Scientist: Before any edits, I want to understand the surface we're covering. The target is the chemotaxis protein CheW from Moritella, possibly just one domain of it, and the binder is a 69-residue minibinder that lays two helices across it.

Target sequence: MEYSMLADIDTGEQSSQFLTFIMADEEYGVEILDVQEIRGWEPCTEIPNMPQYVKGGINLRGTIVPIVDLRQKFGFNNIKYITTTVVIVVKVLVEDKSKTMGLVVDAVSDVHTIAHSDINLPPQLGLDTGPRVIRGLVSIRDKMVVLLSSSLLLDLNQFQNIEQINEHKTQQPMATND

Starting binder sequence: DEERRERLRELAKTLRVIIAIFPALLDRLEEAMENGGDDEEAEYYAYRIERWKESIEEIFERIAEEAAQ

Predicted complex (target, then binder):
Amino acid sequence: MEYSMLADIDTGEQSSQFLTFIMADEEYGVEILDVQEIRGWEPCTEIPNMPQYVKGGINLRGTIVPIVDLRQKFGFNNIKYITTTVVIVVKVLVEDKSKTMGLVVDAVSDVHTIAHSDINLPPQLGLDTGPRVIRGLVSIRDKMVVLLSSSLLLDLNQFQNIEQINEHKTQQPMATND
Amino acid sequence: DEERRERLRELAKTLRVIIAIFPALLDRLEEAMENGGDDEEAEYYAYRIERWKESIEEIFERIAEEAAQ
Repeated sequence: MEYSMLADIDTGEQSSQFLTFIMADEEYGVEILDVQEIRGWEPCTEIPNMPQYVKGGINLRGTIVPIVDLRQKFGFNNIKYITTTVVIVVKVLVEDKSKTMGLVVDAVSDVHTIAHSDINLPPQLGLDTGPRVIRGLVSIRDKMVVLLSSSLLLDLNQFQNIEQINEHKTQQPMATND
Repeated sequence: DEERRERLRELAKTLRVIIAIFPALLDRLEEAMENGGDDEEAEYYAYRIERWKESIEEIFERIAEEAAQ
């Protein structure tokens, strides 16, 4: 087997597909199968007692989904809310419960298949809050892409109010994927 | 104008990215149908494909609105 092994004959090589997006001219990514929807930005209903980067919540088919401005969470400046601003809705299962969050970003970028061996672990830093959600770094066409963990993004204590609201409203998934 | 053209470019780019997600979903759907017929898993990925169809329709509507200016 010579160059044919360069094709798609993957006998168990671990790779994942990532949806990448732009914030402050830098490229970030989340696993594509965690992405449920991509929507345009719309103002949403504020939720009391949340950090400023939690812009509010939306009712997505019976589930209250928090909308987090990831640009604000990472401390970027000059944030705009215009018709091209994008919300990427991600969902993961944690302990038999689905958790969903909308991420406000500047734009979507692309879809890439990334071999796990190409992902570099970030350097261990101090108590900086930004690195807590980073899965790793990868170079794609000589550009650094910051890969984020959807589960770490969704595992933030400030969303427990929204979980309680959703638990009170429904006990059964309706038209959801679970 | 220039701002409207930029908005249209971003909408078209978003649509292109959404379409690029379908192969991953189709692969999962095909796997669920071929490996002993896990009907719940197949229904799950079929539902996700339908949700993405709705996202595409939303983007088309926004493109039409911008083009009608």

Colleague: The covered patch is mixed. The target offers greasy side chains at Leu19, Ile32, Leu33, Val35, Ile38, Val108 and Val111. Around them lie polar and charged residues: Glu37, Arg39, Glu42, Arg61, Thr83, Thr84 and Asp110. The binder's helix 1 runs over Thr84, Val108, Ile38, Ile32 and Leu33. Its helix 2 covers the strand from Gln36 to Gly40 and reaches Arg61 and Glu42. Everything said here about structure or binding is computed; none of it has been measured.

Scientist: The first step pairs R51F with E58H, both on helix 2. What do the old residues do?

Colleague: The binder's Arg51 forms a salt bridge with the target's Glu37 but also lies against Arg61, a like charge. Glu58 sits near the target's Glu42, another like-charge pair. The calculation sees essentially no change, so the start remains the baseline. Phe51 now covers Glu37 and Arg61, while His58 hydrogen-bonds to the backbone of Gly40 and touches Arg39. Perhaps the lost salt bridge and the relieved repulsions roughly cancel.

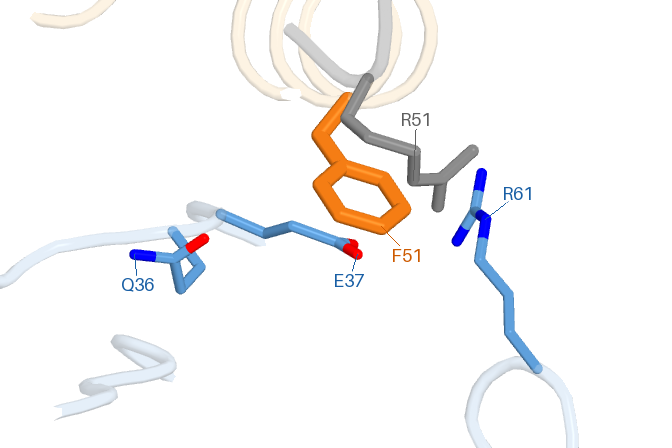
Close-up of R51F with the old side chain in gray, the new one in orange, and the target's Gln36, Glu37 and Arg61 in blue. Dashes in these pictures mark polar contacts in a single prediction; the text follows the consensus of the predictions, so the two can differ.

Scientist: Next is a single edit, S55D, in the middle of helix 2. Ser55 only grazes the target's Glu37 and Ile38. What happens with an acid there?

Colleague: The predicted effect is negative, and plainly so. The baseline stays put. Asp55 still just grazes Glu37, and a negative charge beside a glutamate is a likely source of the penalty.

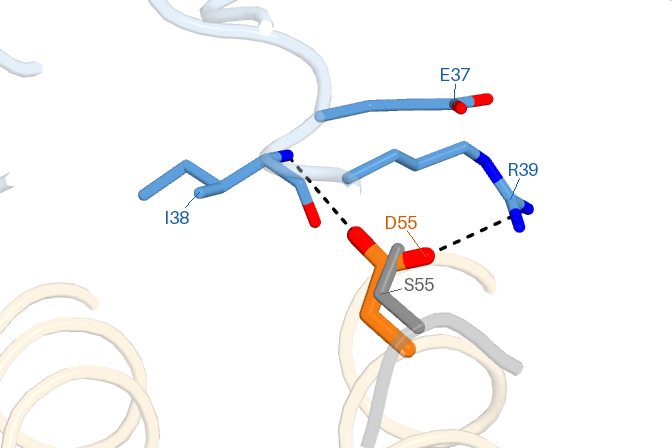
Close-up of S55D with the target's Glu37, Ile38 and Arg39.

Scientist: This step joins K13M on helix 1 with R48M on helix 2. Lys13 rests against the target's Ser109, and Arg48 hydrogen-bonds to the backbone of Leu33 and Val35. Can methionine stand in for both?

Colleague: The pair is far less likely to bind, by the model, and is not kept. No reliable placement emerges, so there are no new contacts to read. Methionine can't replace Arg48's hydrogen bonds, which may be a large part of the loss, but the two edits aren't separated.

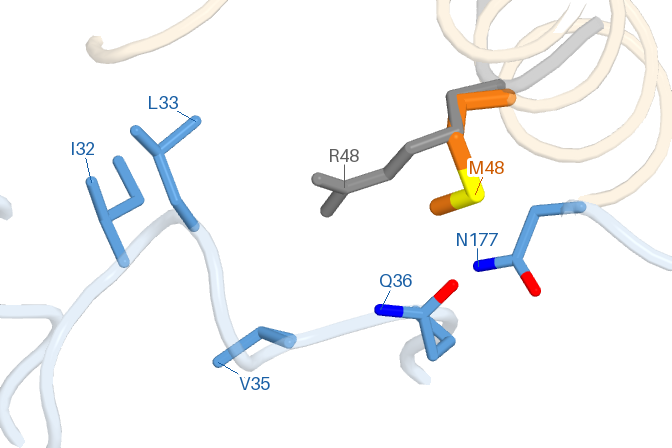
Close-up of R48M, laid onto the earlier design's pose, with the target's Ile32, Leu33, Val35, Gln36 and Asn177.

Scientist: Now R28Y comes with Y44K. Arg28, on helix 1, lies along the target's Leu33; Tyr44, on helix 2, has no lasting contact. Does an aromatic ring suit Leu33 better?

Colleague: The pair comes out behind in the prediction, by a clear margin, and the baseline holds. Tyr28 still covers Leu33, so the listed contacts don't explain the drop. Both edits change charge, and neither can be singled out.

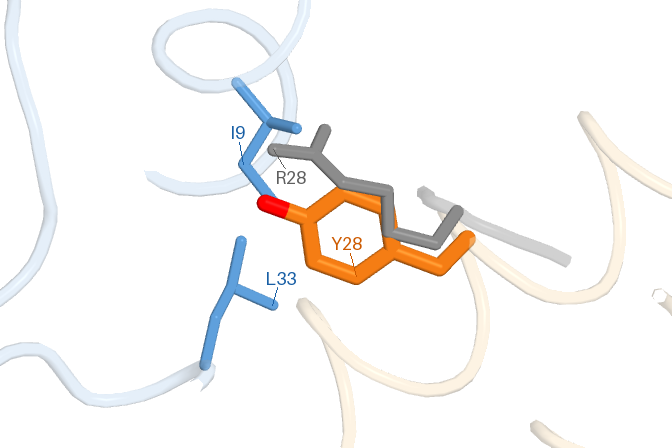
Close-up of R28Y with the target's Ile9 and Leu33.

Scientist: Position 44 returns as Y44I, together with R62K near the end of helix 2. What is Arg62 holding?

Colleague: Quite a lot: it covers the target's Gly40, pairs with Glu42 and hydrogen-bonds to the backbone of Thr83. Even so, the prediction is level with the baseline, which doesn't move. Lys62 keeps none of those contacts steadily, and Ile44 touches nothing either. Arg62's contacts may be worth less than they look, or Ile44 may offset their loss; the contacts can't say which.

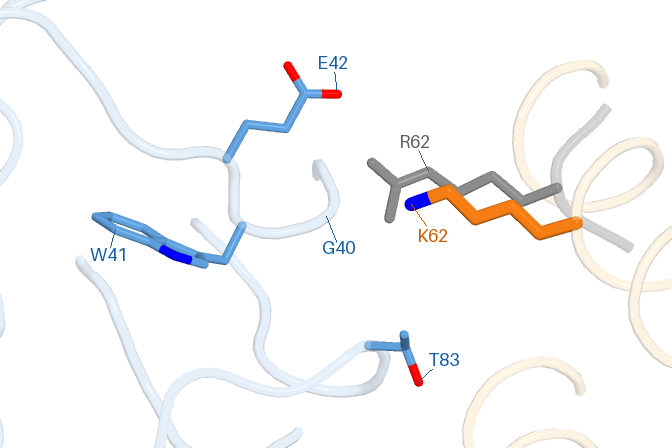
Close-up of R62K with the target's Gly40, Trp41, Glu42 and Thr83.

Scientist: The next step works at the edge: R7M at the start of helix 1 and E66R at the end of helix 2. Arg7 leans on the target's Thr84, and Glu66 only brushes Thr83.

Colleague: The model registers no real difference, and the baseline is unchanged. Met7 shifts to Thr83, and Arg66 finds no steady partner. One light contact replaces another, which fits a flat result.

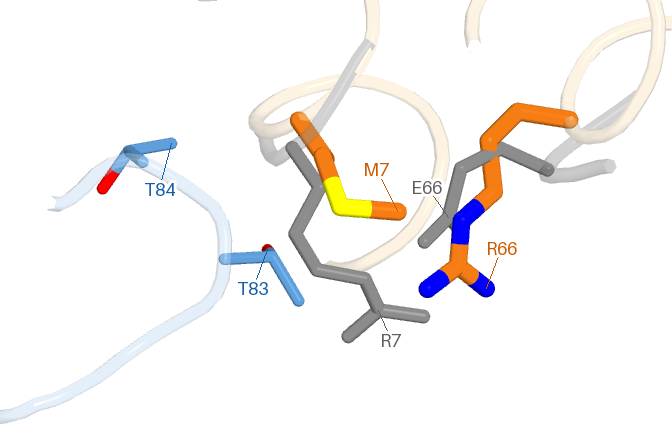
Close-up of R7M and E66R with the target's Thr83 and Thr84.

Scientist: I21V is a small trim in the middle of helix 1, where Ile21 sits against the target's Ile32. Does losing one carbon matter?

Colleague: It is favored by the calculation, a plain gain, so Val21 joins the baseline. The contact is the same as before, with Val21 against Ile32. A slightly smaller greasy side chain may fit this spot better, though the contacts alone don't show it.

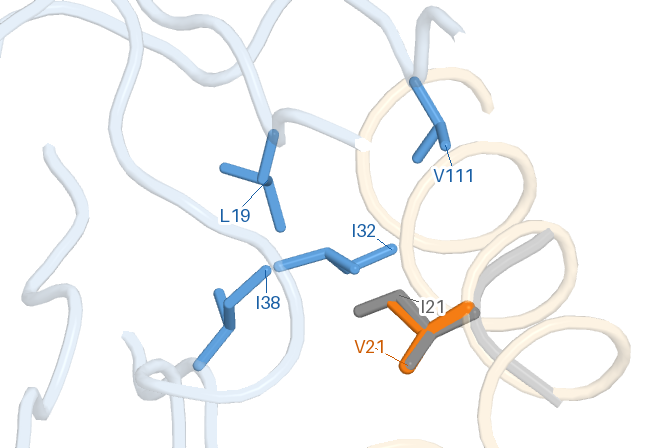
Close-up of I21V with the target's Leu19, Ile32, Ile38 and Val111.

Scientist: With Val21 in place, R7W and R51F are made together. Arg7 still rests on the target's Thr84, and Arg51 lies against Arg61 with the like charges close.

Colleague: This is a large predicted loss, and both edits are dropped. The model can't settle on a placement for either new side chain. R51F was roughly neutral earlier alongside E58H, which points some suspicion at the bulky Trp7, but partner and baseline both differ, so that's only a hint.

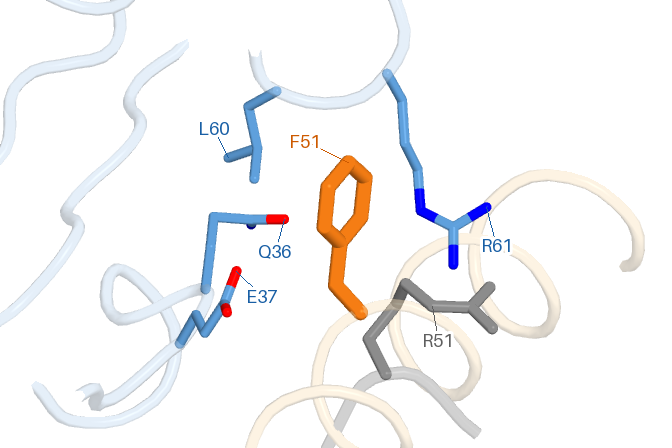
Close-up of R51F with the target's Gln36, Glu37, Leu60 and Arg61.

Scientist: The same baseline now takes two asparagines, K13N and R51N. Lys13 lies against the target's Ser109, and Arg51 still crowds Arg61.

Colleague: The pair is more likely to bind, by the model, so Asn13 and Asn51 are carried forward with Val21. Asn13 hydrogen-bonds to the backbone of Ser109, and Asn51 both touches and hydrogen-bonds to Arg61. The binder's unchanged Arg16 also gains a salt bridge with the target's Asp110 and a hydrogen bond to the backbone of Ser109. At 51, asparagine probably helps by removing a like charge while staying polar, which phenylalanine doesn't do. The share owed to each edit is unknown.

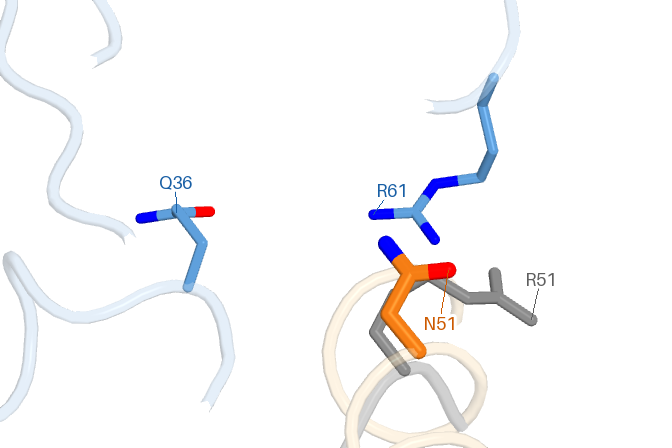
Close-up of R51N with the target's Gln36 and Arg61.

Scientist: Helix 1 gets bulkier next, with A24L and R28F. Ala24 just grazes the target's Gln17, Ile32 and Leu33, and Arg28 covers Leu33.

Colleague: The predicted effect is strongly negative, and the baseline stands. Leu24 does press on Gln17 and Ile32, and Phe28 keeps Leu33. Elsewhere, though, the binder's Val17 loses the target's Leu19, Ala20 loses Val111 and Glu58 loses Arg39. The added bulk may push the helix out of its best seat, but this step can't say which edit is responsible.

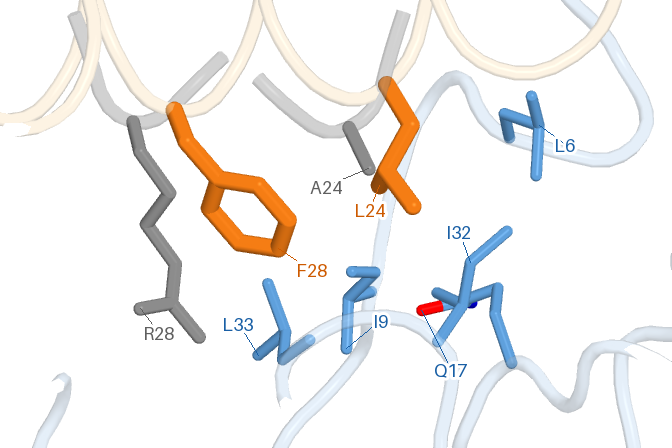
Close-up of A24L and R28F with the target's Leu6, Ile9, Gln17, Ile32 and Leu33.

Scientist: Then E10I on helix 1 with W52L on helix 2. Glu10 rests on the target's Thr84. Trp52 is broad: it covers Val35, Gln36, Glu37 and Ile38, and hydrogen-bonds to the backbone of Gln36. Isn't that a lot to give up?

Colleague: On contacts, yes, yet the pair comes out ahead in the prediction, and Ile10 and Leu52 enter the baseline. Leu52 merely skims Gln36 and Glu37. Ile10 stays on Thr84, the binder's Leu11 now reaches Thr83 and Thr84, and Asn13 adds a hydrogen bond to the backbone of Val108. The gain may come from the helix 1 side, where a greasy residue replaces a charge with no partner, but the edits aren't tested apart.

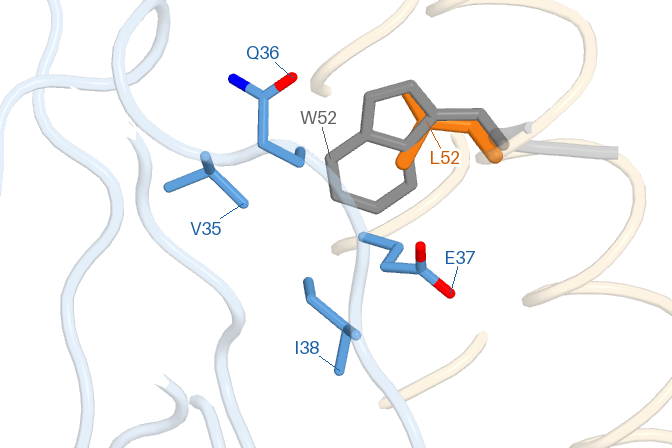
Close-up of W52L with the target's Val35, Gln36, Glu37 and Ile38.

Scientist: S55D comes back, this time with A20K. Ser55 now hydrogen-bonds to the backbone of the target's Ile38, and Ala20 sits against Val111.

Colleague: The calculation calls it a tie, so neither edit is kept. Lys20 forms a salt bridge with Asp110. Asp55 pairs with Arg39 and keeps the Ile38 hydrogen bond, but it sits close to Glu37, a like charge. Attraction and repulsion plausibly balance. More contacts bring no predicted benefit here.

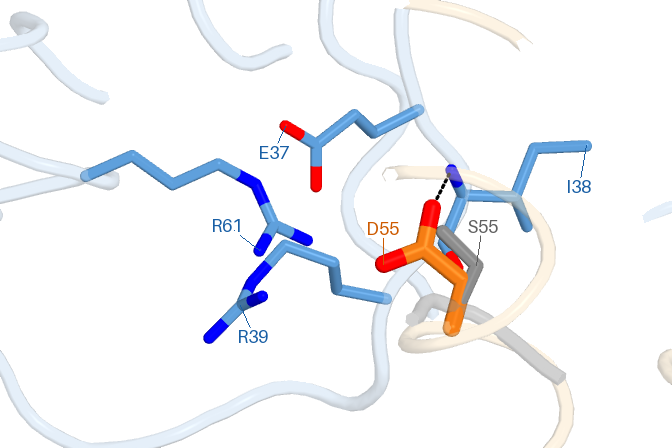
Close-up of S55D with the target's Glu37, Ile38, Arg39 and Arg61.

Scientist: R28F now stands alone, so position 28 can be judged by itself. Arg28 is still on the target's Leu33.

Colleague: It is heavily disfavored by the calculation, and Arg28 stays. Phe28 also covers Leu33, so the listed contacts don't account for the result. What phenylalanine lacks is arginine's positive charge, and tyrosine lacked it too; that may matter, though no charged partner shows up.

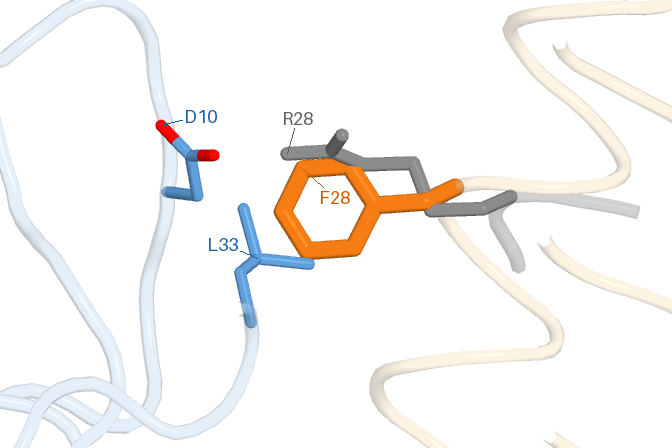
Close-up of R28F with the target's Asp10 and Leu33.

Scientist: T14V is nearly a same-size swap on helix 1. Thr14 lies against the target's Val108, so wouldn't valine suit it?

Colleague: One might expect so, but the edit comes out far behind in the prediction and is rejected. Val14 still meets Val108. Away from the edit, Leu11 loses the target's Thr83, and Arg62 loses its hydrogen bond to that residue's backbone. The side chain's main chemical change is the lost hydroxyl, so polarity may matter at 14.

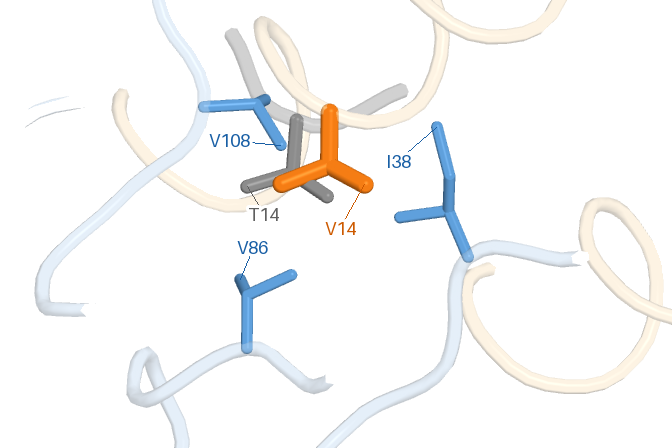
Close-up of T14V with the target's Ile38, Val86 and Val108.

Scientist: L11S tests the neighbor that touches the target's Thr83 and Thr84. Does a small polar residue do the job?

Colleague: No: the model predicts a large loss, and Leu11 remains. Ser11 barely reaches Thr84, and Asn13 loses its hydrogen bond to the backbone of Val108. Serine is probably too short to fill leucine's greasy role.

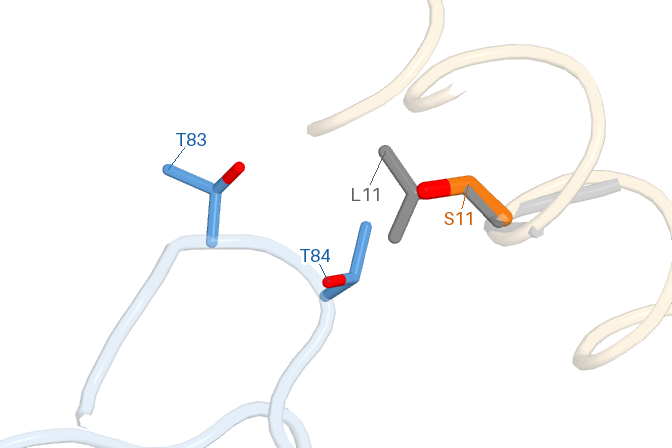
Close-up of L11S with the target's Thr83 and Thr84.

Scientist: And L52M, which puts a longer side chain where Leu52 only skims the target's Gln36 and Glu37?

Colleague: The prediction barely stirs, so Leu52 stays. Met52 reaches Val35 and Glu37, but the added contact earns nothing visible. Both side chains are greasy and flexible, which may be why they score alike.

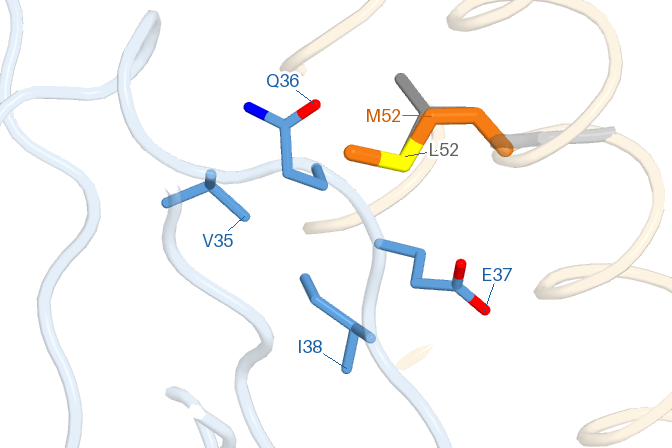
Close-up of L52M with the target's Val35, Gln36, Glu37 and Ile38.

Scientist: So which design ends up best overall?

Colleague: The one carrying E10I, K13N, I21V, R51N and W52L. Its predicted gain over the start is large.

Final binder sequence: DEERRERLRILANTLRVIIAVFPALLDRLEEAMENGGDDEEAEYYAYRIENLKESIEEIFERIAEEAAQ

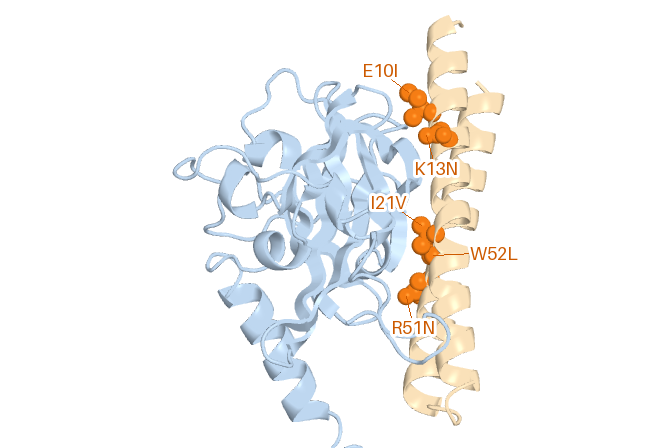
The whole final complex, with the target in pale blue, the binder in pale orange, and the side chains that differ from the start as orange spheres.

Scientist: What does this target want from a binder, then?

Colleague: On helix 1, the predictions favor a greasy Leu11 against the target's Thr83 and Thr84, Thr14 at Val108, a trim Val21 at Ile32, and Arg28 over Leu33. Single edits support all four. Ile10 and Asn13 also look favorable, but each arrived with a partner. On helix 2, keep Arg48 for the backbone of Leu33 and Val35, with the caution that it was only tested alongside K13M. Asn51 looks suited to Arg61, again from a paired edit. Position 52 accepts leucine or methionine equally.

As for what to avoid, the predictions warn against aromatics at 28, valine at 14 and serine at 11. An acid at 55, near Glu37, is a loss alone and no gain with Lys20. Tryptophan at 7 is suspect but unproven. Above all, don't count contacts: several edits keep or add them and still gain nothing in the prediction.